The target was a CobW C-terminal domain-containing protein from Rotaria, possibly a single domain of it: MDIKYITLNSITIELVGEFDFDELDQLIIQILWNEQNTTQEIVRMKGVLCLRNEATYRILQAVGQMYEFISTNENHYDNLRNCFVVIGSNLNQDILIEQFRKCIK

The starting binder was a nanobody: EVQLVESGGGLVQPGGSLRLSCAASGGTFSIYMMGWFRQAPGKEREFVAAIRMSDGVAAYADSVKGRFTISADNSKNTAYLQMNSLKPEDTAVYYCAKLDLSGNKDWGQGTLVTVSS

Co-folded model of the target and the binder:
């Protein structure tokens, strides 16, 4: 019997630097909408991000294909460490890290 | 019932252009995003482009970047795909999709685009 079910895995992405907001916004649309029937499917993302020209952290939250950036009052004091978790199936960690790294300035 | 109707497909020569339209109709709803996918014979369906209806932010597959442009008319719940510099590799059935604010995704029936001499 071949039972088809989805095994969800999580990866943590840690990057140093500041994201360009427009590039990041466009990347997340592409990642969440790029539903490939035989490859990666992202179900949820959540994390803390540093954006260019912002002294405080932003929170990214994604559920399915919907996402938002939430402002915080927490100053990062130039601790430019970004950390977010991606939950899904067939995740390709190396590709995801490289895609997000390209948005770091 | 919500329906997506694609139009604008057809036969075009390499290097030519086509403009696809996708109109959403049926009931009251709030659309978060609209997008285009395509499926060539013998291949899996692939993402082409998507646009966020509220502010027009768009994303593209690498294979069409610079040649295709997605746009939207939010007042008509319609998305458009301008396809320029078409290649035989762009031959596919093009499907419109929408994502509403409740997270529901709907698909159109598809429109055939053939790029051939």
């Amino acid at each position: 019997m071949d039972i088809k079910y989805i095994t969800l895995n999580s990866i943590t992405i840690e990057l140093v630097g500041e994201f360009d907001f427009d590039e990041l916004d466009q990347l997340i649309i592409q990642i969440l909408w790029n539903e490939q029937n035989t490859t990666q499917e992202i179900v949820r993302m959540k994390g803390v991000l540093c954006l260019r020209n912002e002294a405080t952290y932003r929170i990214l939250q994604a559920v399915g294909q919907m996402y938002e950036f939430i402002s915080t009052n927490e100053n990062h004091y130039d601790n430019l460490r970004n950390c977010f978790v991606v939950i899904g199936s067939n995740l390709n960690q190396d590709i995801l890290i490289e895609q997000f790294r390209k948005c770091i300035k | 019932e919500v329906q997506l109707v694609e139009s604008g497909g057809g036969l075009v020569q390499p290097g030519g252009s086509l403009r696809l339209s996708c109109a959403a109709s049926g009931g009251t709803f709030s659309i978060y995003m609209m997008g285009w996918f395509r499926q060539a014979p013998g291949k899996e369906r692939e993402f082409v482009a998507a646009i966020r209806m509220s502010d027009g932010v768009a994303a593209y597959a690498d294979s069409v970047k610079g040649r295709f442009t997605i746009s939207a008319d939010n007042s008509k719940n319609t998305a458009y795909l301008q396809m320029n510099s078409l290649k035989p590799e762009d031959t596919a059935v093009y499907y419109c999709a929408k994502l509403d604010l409740s997270g529901n995704k709907d698909w159109g029936q598809g429109t055939l685009v053939t790029v051939s001499s």

The site comprised target helix residues D25, Q26, I29, Q30 and W33, loop residues including N34, E35 and Q65, and strand residues M66 and Y67. Numbering is sequential along each chain and follows no antibody scheme. All structures and outcomes were computed, not measured, and may be mistaken. Each candidate was compared with its parent, the best design up to that point.

The first candidate carried R52W in CDR2, where the arginine formed a salt bridge with target D25 and a hydrogen bond to target Y67. The swap was predicted to destabilize the complex greatly. No reliable pose emerged, probably because tryptophan cannot pair with a negative charge.

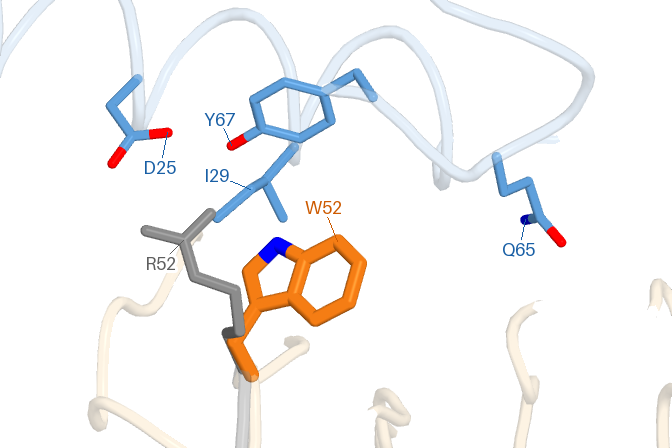
R52W overlaid on the parent's pose, with the old side chain gray, the new one orange, and target D25, I29, Q65 and Y67 blue. Only one of the repeated predictions is pictured each time, with dashes for its possible hydrogen bonds; a bond that most other predictions lack is treated as absent in the text.

A59T replaced a CDR2 alanine lying against target I29 and Q30. This candidate was predicted to bind more weakly. Its placement was uncertain, and the branched threonine may have crowded the helix.

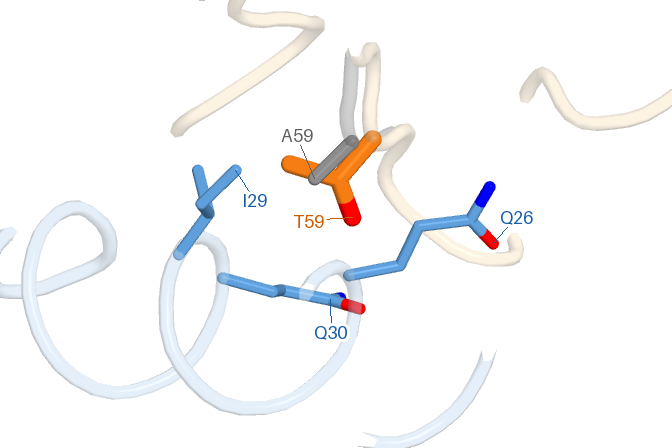
A59T beside target Q26, I29 and Q30.

In CDR1, F29D changed a phenylalanine with no lasting target contact. The swap was predicted to be helpful and was carried forward. The aspartate made no steady contact either, so the interface did not explain the gain.

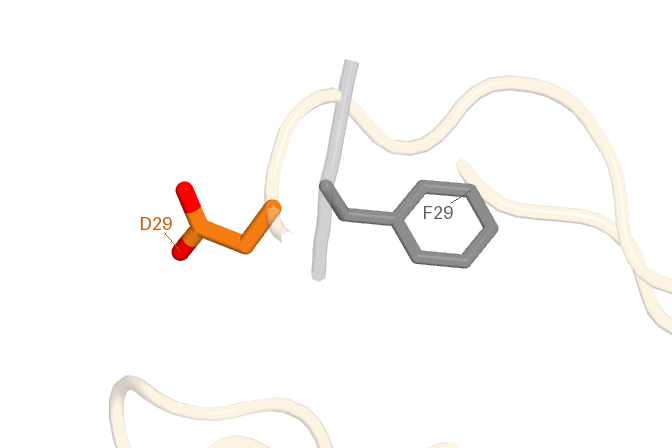
F29D, with no target residue near enough to draw.

S54Y altered a CDR2 serine that also lacked a steady partner. It was predicted to be harmful, and the parent was kept. The tyrosine found no partner of its own, leaving the loss unexplained.

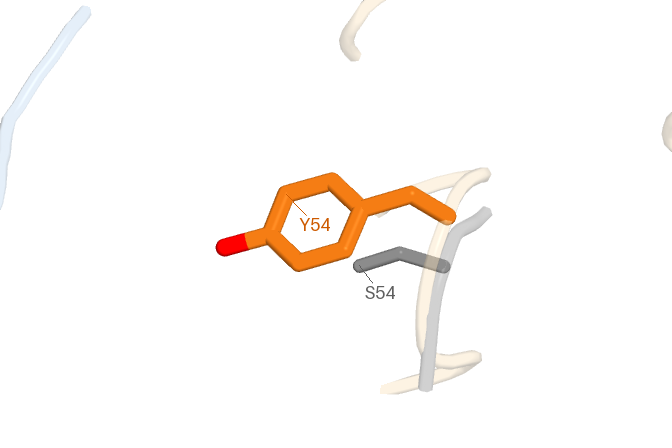
S54Y, with no target residue in drawing range.

R52T exchanged the arginine that engaged target D25 and Y67 for a small polar residue. Binding was predicted to be far weaker, and no dependable pose was found. Since neither tryptophan nor threonine could stand in, arginine's charge and reach probably mattered.

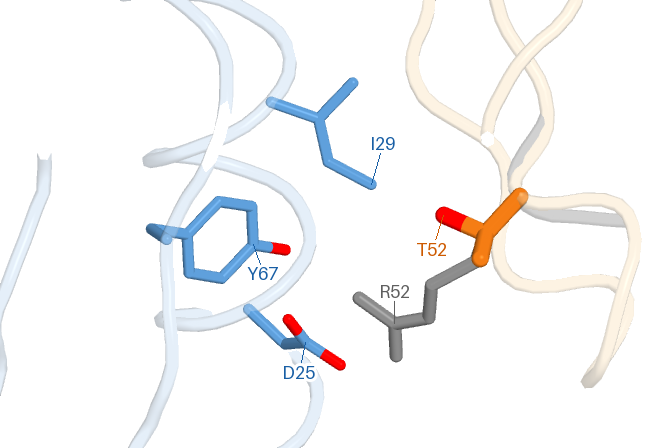
R52T on the parent's pose, near target D25, I29 and Y67.

In CDR3, L101W enlarged a leucine that grazed target M66. The swap was predicted to be harmless but offered no clear benefit and was not kept. The tryptophan did settle against M66, suggesting that extra packing there was worth little.

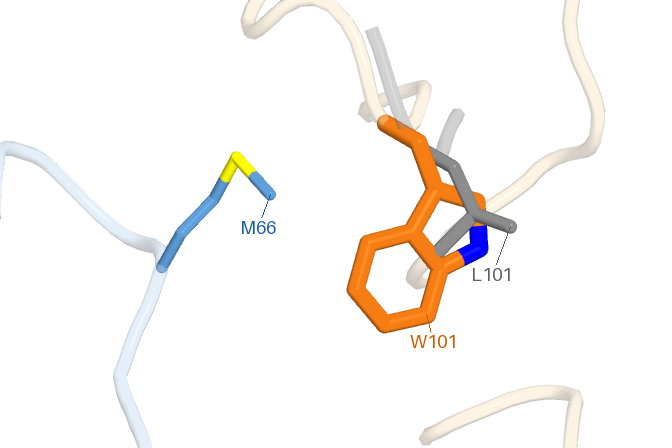
L101W next to target M66.

D100R+L101G+G103L changed three CDR3 residues, each in marginal contact with target M66. Together they were predicted to destabilize the complex severely. The binder could not be placed reliably. Reversing a charge and relocating a glycine might have reshaped the loop, but no single swap could be blamed.

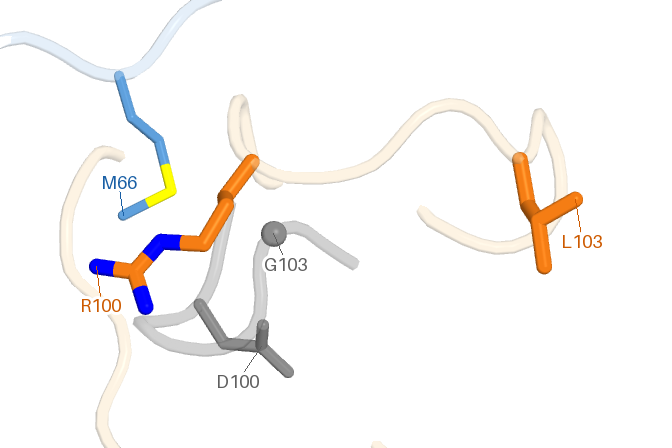
D100R+G103L on the parent's pose, beside target M66.

A58F put an aromatic ring on a CDR2 position that only brushed target Q26. Weaker binding was predicted. The phenylalanine rested on Q26, and binder V57 gained contact with target D25. These additions did not explain the loss, although covering polar groups with nonpolar ones may have carried a cost.

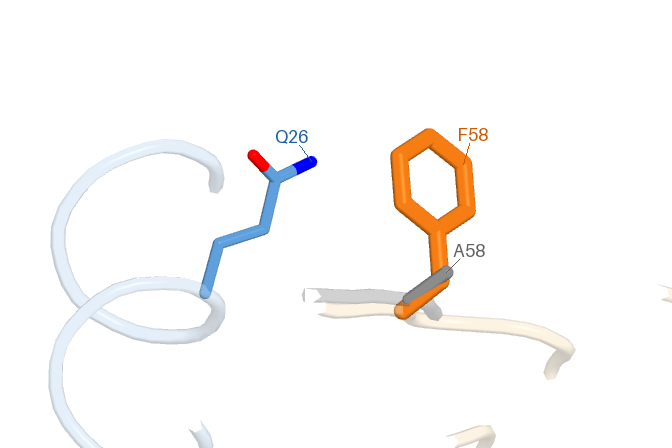
A58F beside target Q26.

At the base of CDR3, A97F replaced an alanine lightly touching target W33. The swap was predicted to be very harmful. The pose shifted, and the phenylalanine made no steady target contact. Binder F37 and F47 lost target W33, which now met binder A59, while binder M33 lost target I29. The ring probably took up space needed to seat the target's tryptophan.

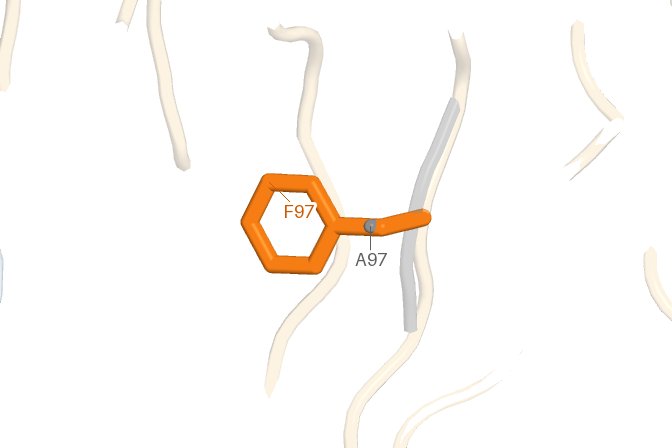
A97F with the parent laid onto the new pose and no target residue near enough to draw.

R52T+L99K+L101F altered the arginine paired with target D25 and Y67, a CDR3 leucine against target W33 and Q65, and the leucine near target M66. The candidate was predicted to bind far more weakly and had no trustworthy pose. R52T had done similar damage alone, so the cost of a charged lysine beside W33 could not be separated.

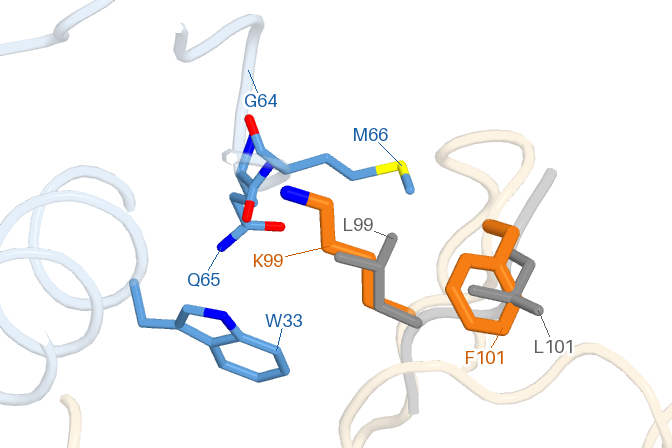
L99K+L101F on the parent's pose, with target W33, G64, Q65 and M66.

Next came Y32F+V57A+L101F. In the parent, Y32 of CDR1 lay against target M66, V57 of CDR2 skimmed target D25, Q26 and I29, and binder L101 grazed M66. The combination was predicted to destabilize the complex. Binder F32 contacted target M66 and Y67, binder F101 and L99 both met M66, and A57 only brushed target D25 and I29. Added packing apparently did not offset some other cost, perhaps loss of the tyrosine hydroxyl or the valine's bulk.

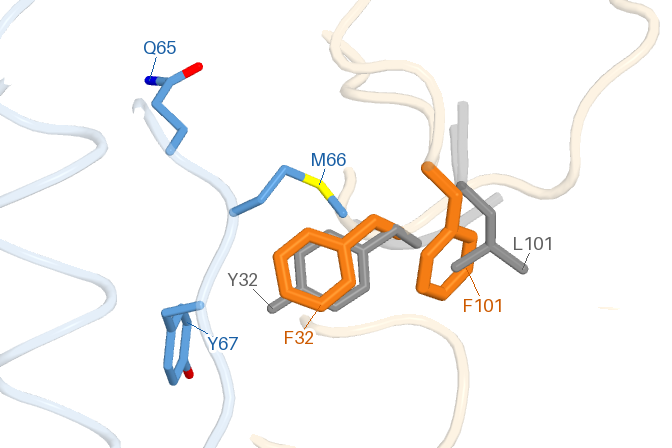
Y32F+L101F near target Q65, M66 and Y67.

M33Q+S54Y+L101S changed a CDR1 methionine resting on target I29 and W33, the unengaged CDR2 serine, and the leucine at the edge of target M66. This candidate was predicted to bind more tightly and became the parent. Binder Q33 kept both contacts and added a hydrogen bond to target W33, while binder Y54 stayed unengaged and S101 marginal. Binder F37, R52 and A97 gained packing with target E35, I29 and W33, respectively, and binder F47 lost it with W33. A glutamine amide can accept a hydrogen bond from the indole NH, making M33Q a plausible contributor, but it was never tested alone.

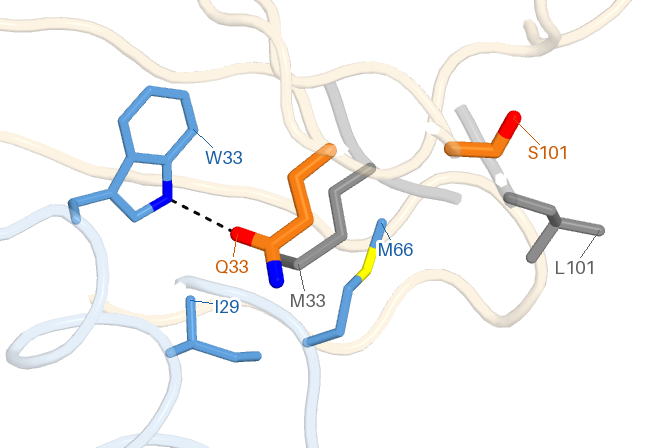
M33Q+L101S with target I29, W33 and M66.

A59W replaced the CDR2 alanine that now sat against target Q26 and I29. The predicted effect was strongly harmful, with no well-defined pose. Together with the milder loss from threonine, this suggested little spare room against the helix.

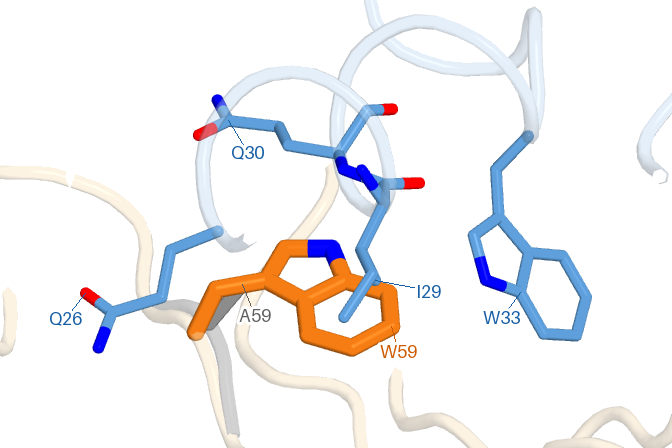
A59W on the parent's pose, near target Q26, I29, Q30 and W33.

Q33L+A58N+A97P replaced the glutamine that touched target I29 and hydrogen-bonded to target W33, the alanine near target Q26, and the alanine against W33. Much weaker binding was predicted, and the binder's position was unresolved. Leucine cannot make that hydrogen bond, and proline may have distorted the start of CDR3, but the effects were not separable.

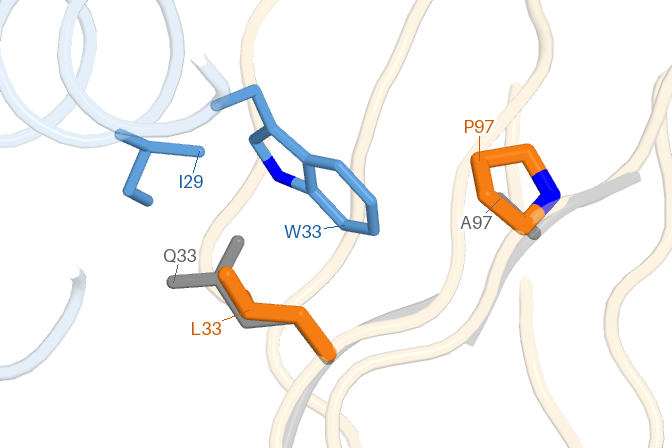
Q33L+A97P on the parent's pose, with target I29 and W33.

Y32D substituted an acidic residue for the CDR1 tyrosine on target M66. It was predicted to destabilize the complex sharply. No convincing pose remained, probably because a short, charged side chain cannot cover methionine as an aromatic ring does.

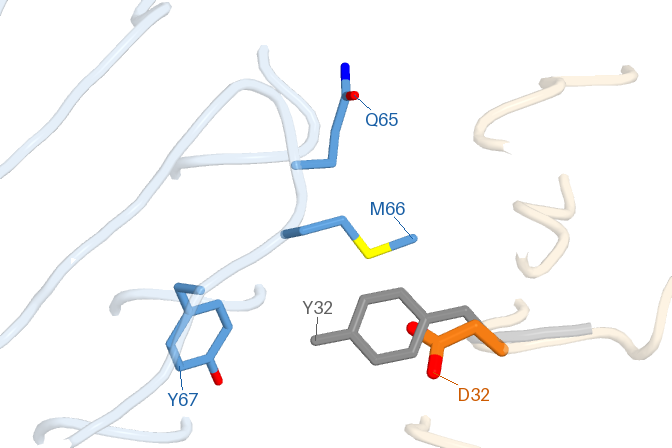
Y32D on the parent's pose, beside target Q65, M66 and Y67.

A50H+A58T+L99Y changed a CDR2 alanine against target W33, the alanine near target Q26, and the leucine contacting target W33 and Q65. The set was predicted to be highly harmful. It gave no reliable pose, and two larger residues may have crowded W33, though neither was examined separately.

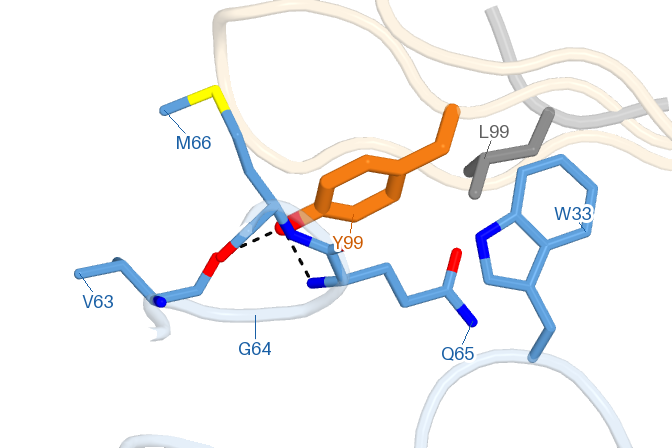
L99Y with target W33, V63, G64, Q65 and M66.

M34W enlarged a CDR1 methionine in faint contact with target W33. The swap was predicted to stabilize the complex and was kept. The new tryptophan scarcely touched the target either, but binder Y32 now packed against target Q65 and hydrogen-bonded to its backbone. The benefit was probably indirect, through the positioning of CDR1.

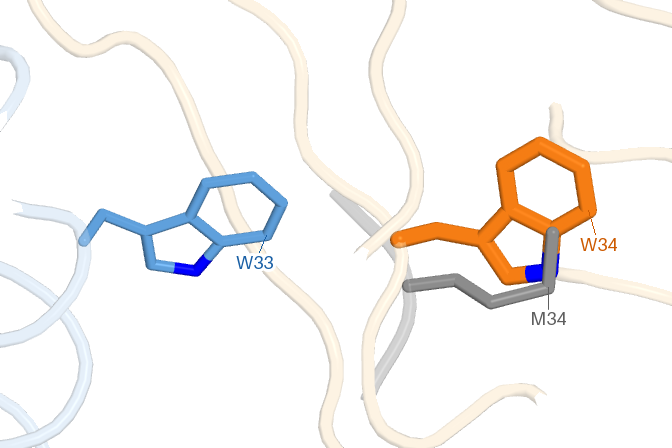
M34W near target W33.

The best design, F29D+M33Q+M34W+S54Y+L101S, had a confidently modelled interface and was predicted to bind far more tightly than the start: EVQLVESGGGLVQPGGSLRLSCAASGGTDSIYQWGWFRQAPGKEREFVAAIRMYDGVAAYADSVKGRFTISADNSKNTAYLQMNSLKPEDTAVYYCAKLDSSGNKDWGQGTLVTVSS

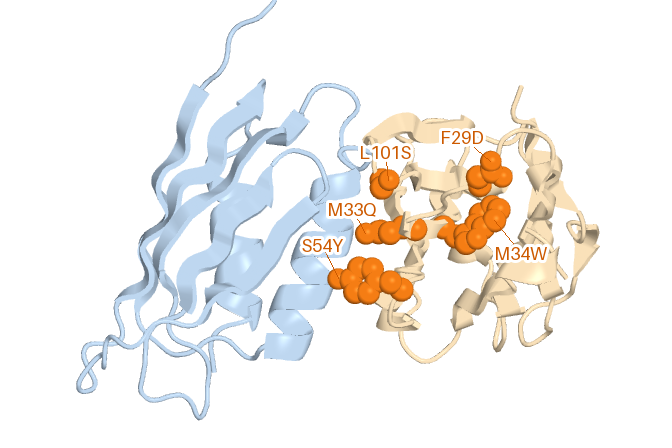
The final complex, with the target pale blue, the binder pale orange, and side chains that differ from the start as orange spheres.

Overall, the predictions favored a binder that enclosed target W33, with small residues at binder positions 50 and 97, nonpolar F37 and L99 alongside, and a hydrogen-bonding glutamine at 33. They favored arginine at 52 for target D25 and Y67, alanine at 59 against the helix, and tyrosine at 32 for target Q65 and M66, perhaps supported by tryptophan at 34. In the final model, binder R45 and K105 also formed salt bridges with target E35, although neither was varied. The predictions argued against removing the binder's R52, placing an acid at 32, or adding bulk at 58, 59 or 97, and they gave no reward for a larger side chain at 101.